The starting design, a 90-residue helical minibinder, sat with its fourth helix against the C-terminal subunit of transketolase (TktA, tktB) from the uncultured marine thaumarchaeote KM3_46_G10.

Target sequence: MARSKVPTVYSDSQEFEIGKGITLRDGNDCTIAATGITVKMALDAAEKLQQDGISCRVIDCFTIKPIDKDILEKSARETGGIVTCEEHNIMGGFGSAVAEVVSESYPVPIRRIGAQDKFGESARDNEIPQLLEKHGITSINIEKTVKDIRSKQ

Starting binder: MSEEERKRLQEEAARIYEEIEREYGEALRKKLREYGMSDPEEYKKAIEEGQLFELFELIVVVRVMAVKNPGDERLKRLLRILQRIAEALQ

Structure prediction before any mutation:
Amino acid sequence: MARSKVPTVYSDSQEFEIGKGITLRDGNDCTIAATGITVKMALDAAEKLQQDGISCRVIDCFTIKPIDKDILEKSARETGGIVTCEEHNIMGGFGSAVAEVVSESYPVPIRRIGAQDKFGESARDNEIPQLLEKHGITSINIEKTVKDIRSKQ
Amino acid sequence: MSEEERKRLQEEAARIYEEIEREYGEALRKKLREYGMSDPEEYKKAIEEGQLFELFELIVVVRVMAVKNPGDERLKRLLRILQRIAEALQ
């Protein structure tokens, strides 16, 4: 192959994998973009929404810095709406980064699910599920939010 | 991808996963539990049978483990194979 004498693809692939999101589930009706422990909630929500005839794309963005701009633009273009879900504060976090990328590439309706705590409330491991529910970070709320964003389209 | 190639990849992924489960056992179980996912024992069968939802879950966790253990090429290889299998099954 005349493209490279050095395995540059190896180095690029490693950086690309870390900075790249993954489409876990295909769908054209809405995108659920999740990170961290909320990815499981997104998968659960998409499965239930499919039973209602709503086919959601689920992407795991993995990192906020760097954020995968290509997967977000493609998902926005192909589904027409994005729900973001994160366990952290929605101000200045994952949802904000998604909104910034999408607004500059392919603007679509965006709804953000995440903590409202401005200073990052600290909790013990056994209290985390209750805090997530308190802030509406749940698969049920993801389902409701997807249905809400679709009703306004 | 042909069905023959997909099944070959499933067999390779299952072998690597078994090694990872044995070596990382407690760490793998802790991470799966943190994400609200199934126990490690469920995922070898899921790979072998092509259970797409469970493959999605495993991809999430294996990617995190590969980042935390960059010297273990088995994790990167497993991740790549799982992604190819999941893509083929969709």

Along that helix, Phe53, Phe56, Ile59, Val60, Val64 and Val67 covered a surface formed by the target's Leu24, Arg25, Val39, Leu43 and Phe62. Glu57 formed a salt bridge with target Lys40, while Arg63 and the terminal Gln90 hydrogen-bonded to target backbone. The binder's Tyr35 and Met37 added packing from outside the helix. None of these binders was made or assayed, so every structure and binding effect here is a prediction.

The Glu21→Tyr variant was predicted to bind worse than the starting design. This first-helix position had no steady contact with the target, yet the variant could not be placed with confidence. The contacts offered no explanation.

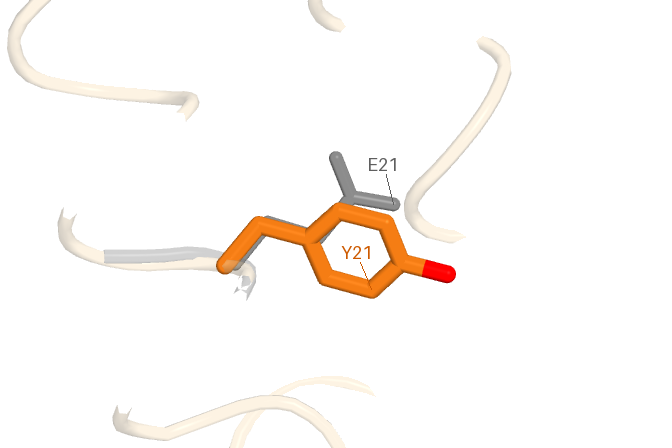
Glu21→Tyr laid onto the earlier pose, with the old side chain gray and the new one orange; target residues, blue in these close-ups, are too distant to be drawn. Throughout, dashed lines are the polar contacts of just the one model drawn; the description keeps to bonds found in a majority of the models.

With Phe56→Ala, computed binding went down. The ring had rested on target Leu24, Arg25 and Leu43, and without it no reliable pose emerged. A methyl group was probably too small to cover that patch.

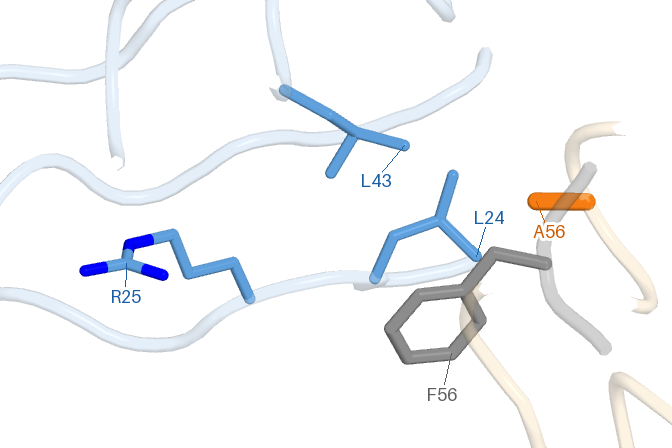
Phe56→Ala with target Leu24, Arg25 and Leu43.

Phe56→Lys also came out behind in the prediction, again with an uncertain pose. Lysine has the reach that alanine lacks, but it would bring a positive charge between two target leucines and close to Arg25, a likely mismatch.

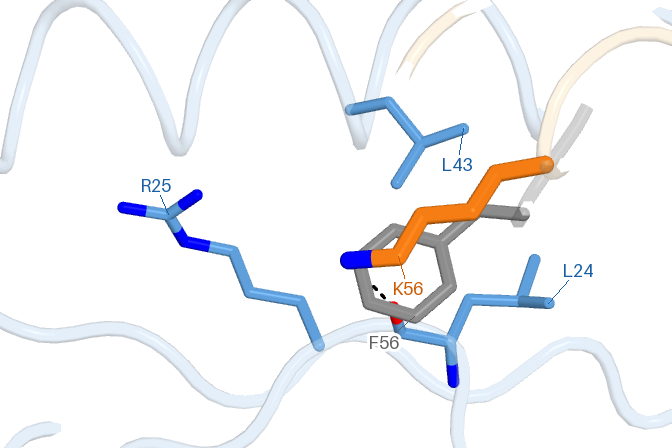
Phe56→Lys with target Leu24, Arg25 and Leu43.

Gln83→Glu was predicted to weaken binding. The glutamine, on the fifth helix, had only grazed target Ile22, and the variant had no dependable placement. A carboxylate may be costly to shield from water beside that nonpolar side chain.

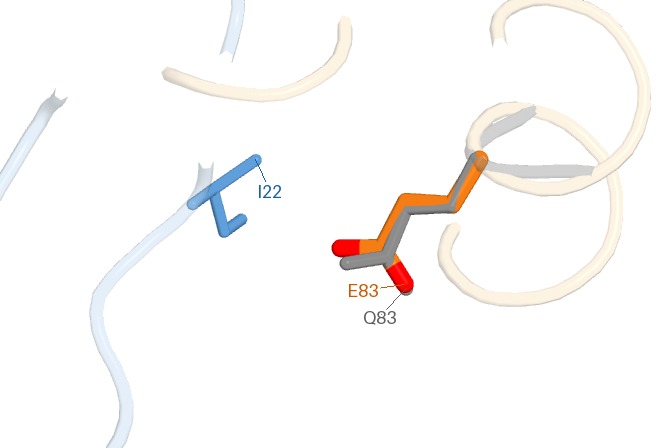
Gln83→Glu laid onto the earlier pose, with target Ile22.

After Ile59→Trp, the modelled interaction got weaker. Isoleucine had packed against target Leu24, whereas tryptophan left the pose unresolved. The indole was plausibly too bulky for the space over the target's strand.

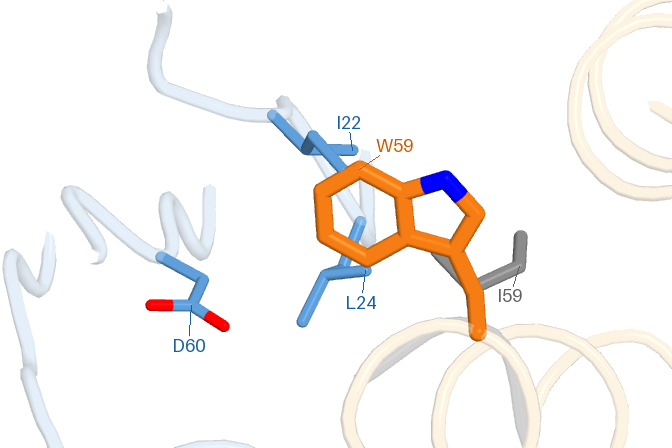
Ile59→Trp laid onto the earlier pose, with target Ile22, Leu24 and Asp60.

The Phe53→Gln variant was predicted to bind far better. Phenylalanine had simply packed on target Leu43; glutamine kept that contact and added hydrogen bonds to Asp44 and Glu47 on the same target helix. The position faced the border between nonpolar and acidic surface, and a short carbon chain tipped with an amide seemed to suit both. This variant replaced the starting design as the incumbent.

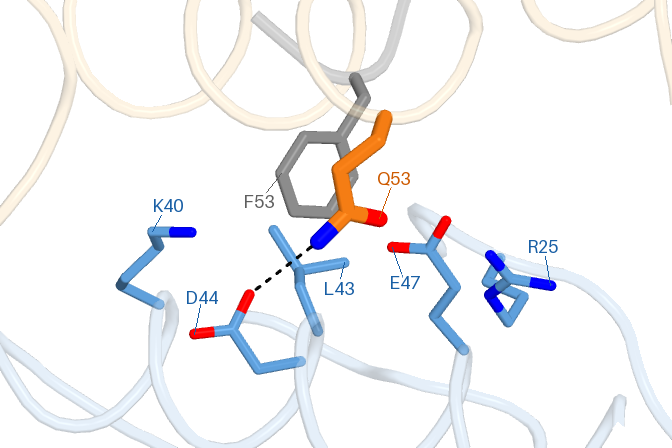
Phe53→Gln with target Arg25, Lys40, Leu43, Asp44 and Glu47.

Gln53→Arg sent computed binding sharply down from that incumbent. Arginine still packed on target Leu43 and formed salt bridges with Asp44 and Glu47, but it also put a positive charge near target Lys40. Meanwhile the binder's Glu57 lost its packing and salt bridge with that lysine. The new ion pairs apparently did not repay the disturbance to the existing one.

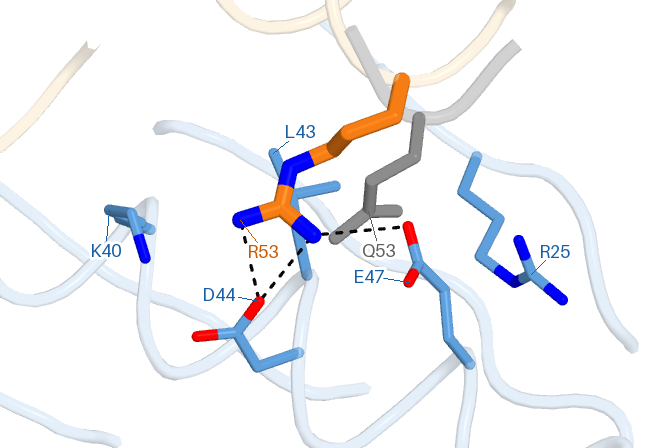
Gln53→Arg with target Arg25, Lys40, Leu43, Asp44 and Glu47.

Tyr35→Asp came out far behind in the prediction. From the second helix, the tyrosine had lain against target Gly36 and Ile37, and the aspartate variant found no trustworthy pose. A glycine lets a flat ring approach the backbone closely, and a short, charged side chain would be a poor substitute there.

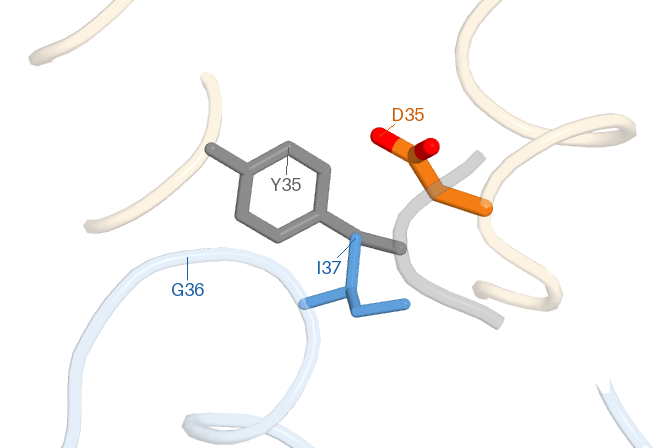
Tyr35→Asp laid onto the earlier pose, with target Gly36 and Ile37.

With Gln83→Leu, the modelled interaction got stronger. Leucine packed against target Ile22, which glutamine had only brushed, and the binder's Arg63 gained a salt bridge and a backbone hydrogen bond with target Asp60. Together with the glutamate result, this suggested a preference for a nonpolar side chain, though part of the gain may have come through Arg63. The incumbent now carried both Gln53 and Leu83.

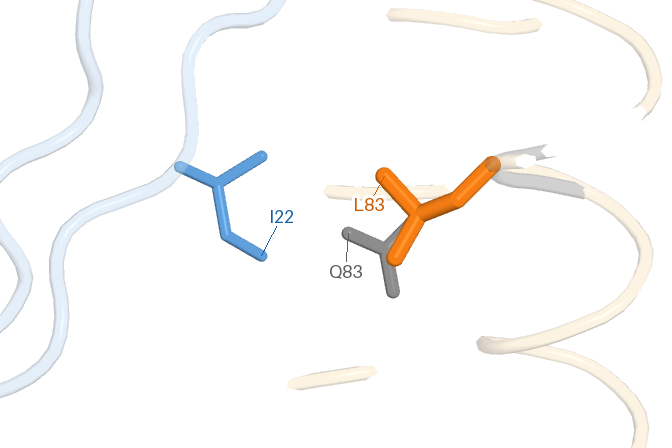
Gln83→Leu with target Ile22, the old binder laid onto the new pose.

Lys76→Tyr was predicted to weaken binding greatly. The lysine, on the fifth helix, had no lasting target contact, whereas tyrosine packed on target Asp12, Ser13 and Phe16. However, the binder's Arg63 lost its bonds to target Asp60, so fitting a ring at the edge may have cost more valuable interactions in the center.

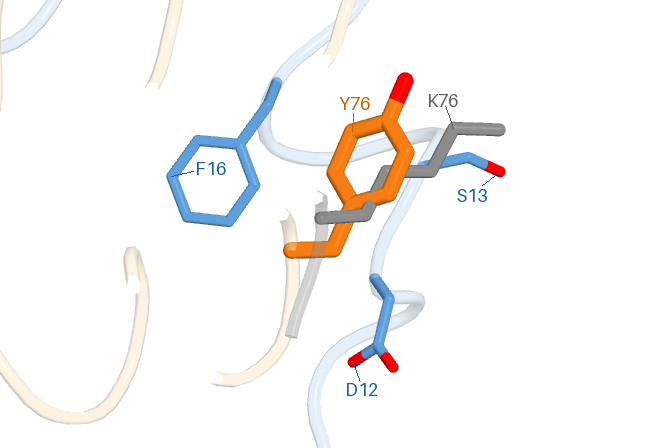
Lys76→Tyr with target Asp12, Ser13 and Phe16.

Phe56→Leu left computed binding about level, and the incumbent kept its phenylalanine. Leucine held on to target Leu24 and Leu43 but gave up Arg25. Set beside alanine and lysine, it implied that this position needed nonpolar bulk against the two leucines, with aromaticity optional.

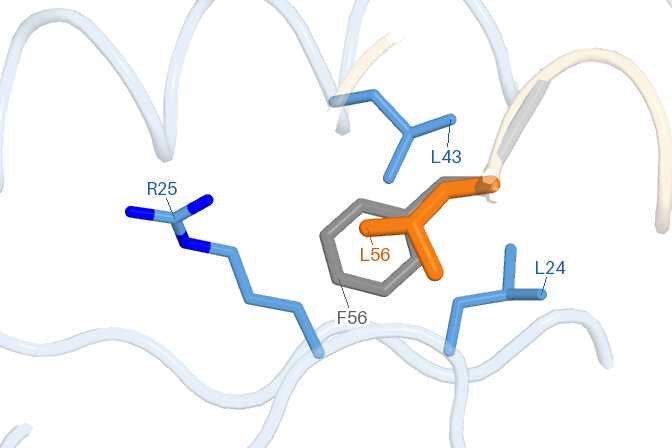
Phe56→Leu with target Leu24, Arg25 and Leu43.

The Gln90→Ser variant was predicted to bind far worse. In the incumbent, this terminal glutamine hydrogen-bonded to the backbone of target Leu24 and Asp26 and packed on Arg25. Serine, presumably too short to reach, made no stable contact, and new packing between the binder's Lys76 and target Phe16 did not compensate.

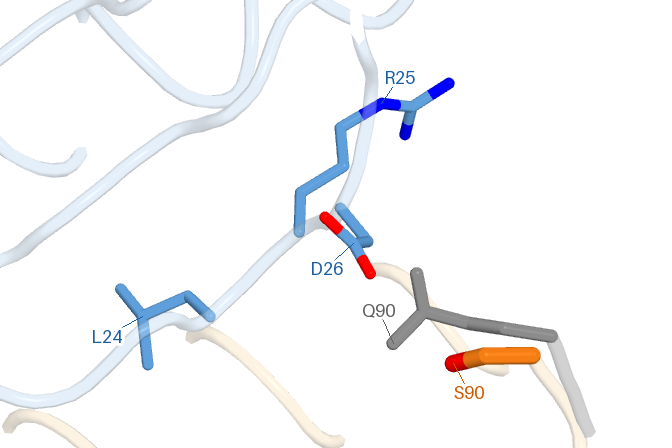
Gln90→Ser with target Leu24, Arg25 and Asp26.

Under Gln90→Phe, the modelled interaction likewise got much weaker, and the pose became uncertain. A phenyl ring offers size but cannot replace the amide's hydrogen bonds to the target backbone. The two substitutions suggested that both reach and polarity mattered here.

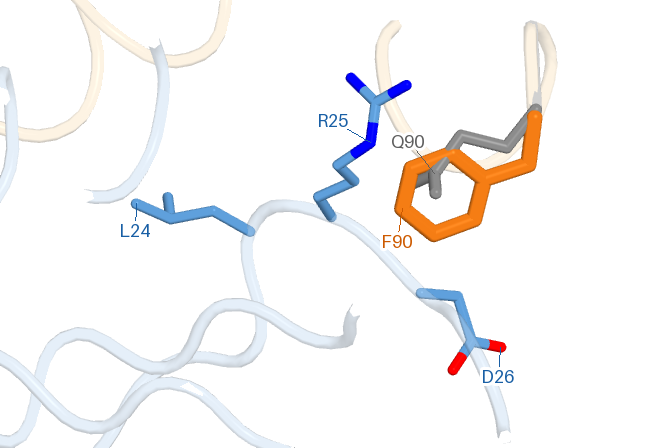
Gln90→Phe laid onto the earlier pose, with target Leu24, Arg25 and Asp26.

Glu73→Arg made essentially no difference to predicted binding and was not carried forward. The glutamate had no consistent target contact, and arginine only skimmed target Val9. This fifth-helix position was probably too peripheral for even a charge reversal to matter.

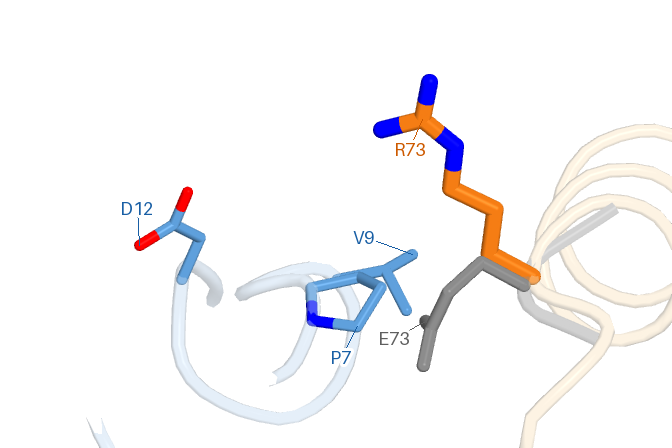
Glu73→Arg with target Pro7, Val9 and Asp12.

For Glu12→Ile, computed binding went steeply down. The glutamate had sat on the first helix with no steady hold on the target, yet the variant could not be positioned reliably. An effect on the binder's own fold was possible, but the contacts did not explain the result.

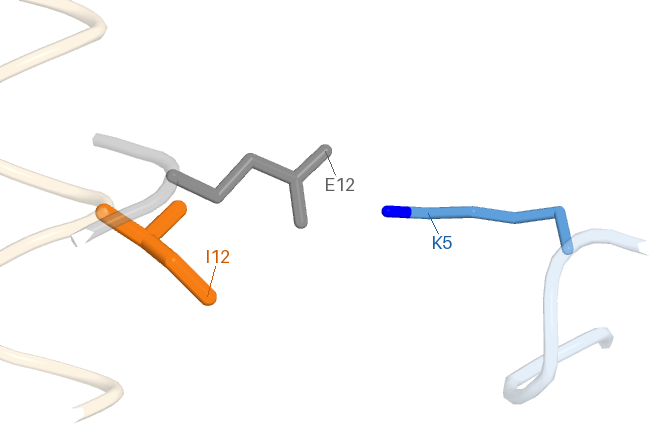
Glu12→Ile laid onto the earlier pose, with target Lys5.

The Arg63→Phe variant came out far behind in the prediction. Arginine had packed on target Ile22 and Phe62, hydrogen-bonded to the backbone of Lys20 and Asp60, and paired with the Asp60 carboxylate. Phenylalanine packed on target Phe16 and Phe62 but supplied none of the polar bonds. The pose shifted and the binder's Val67 came off Phe62, suggesting that the arginine had helped hold the helix in register.

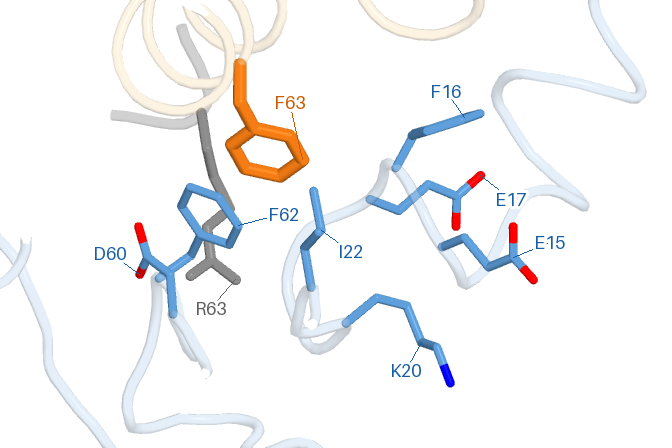
Arg63→Phe with target Glu15, Phe16, Glu17, Lys20, Ile22, Asp60 and Phe62.

The best design overall carried Phe53→Gln and Gln83→Leu, and was predicted to bind far better than the start, with a confidently modelled interface.

Final binder: MSEEERKRLQEEAARIYEEIEREYGEALRKKLREYGMSDPEEYKKAIEEGQLQELFELIVVVRVMAVKNPGDERLKRLLRILLRIAEALQ

In this model, Gln53 hydrogen-bonded to target Asp44 and the backbone of Leu43, and the bond to Glu47 was no longer seen. Besides Leu83, the fifth helix contributed Leu79, packed on target Phe16, and Arg80, in a salt bridge with target Glu15.

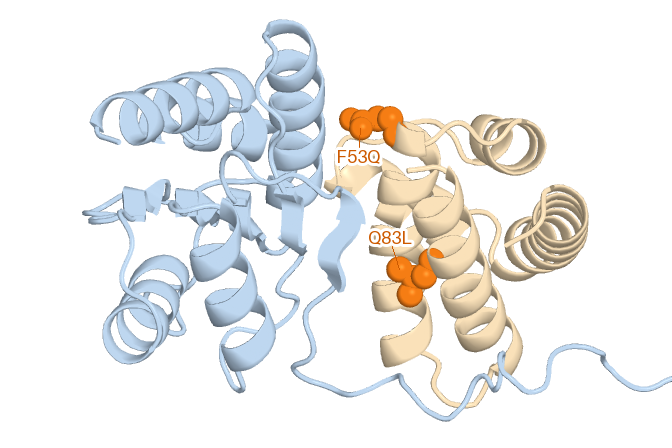
The whole final complex, target pale blue and binder pale orange, with the side chains that differ from the start as orange spheres.

What the predictions favored against this target was a nonpolar center held by well-placed polar groups. The center called for phenylalanine or leucine at binder position 56, over target Leu24 and Leu43, and leucine at 83, against Ile22. Isoleucine was preferred to tryptophan at 59, and tyrosine to aspartate at 35, over target Gly36 and Ile37. The favored polar anchors were a neutral amide at 53 beside target Asp44, Arg63 reaching target Asp60 and nearby backbone, and Gln90 along the backbone of target Leu24 and Asp26.

The predictions argued against charge on the nonpolar patches, against shrinking the side chains at 56 or 90, and against swapping the anchors at 63 or 90 for phenylalanine. New contacts were disfavored when they came at the expense of the binder's Glu57 or Arg63 salt bridges, and even positions away from the interface, such as binder 12 and 21, could not be assumed free to change.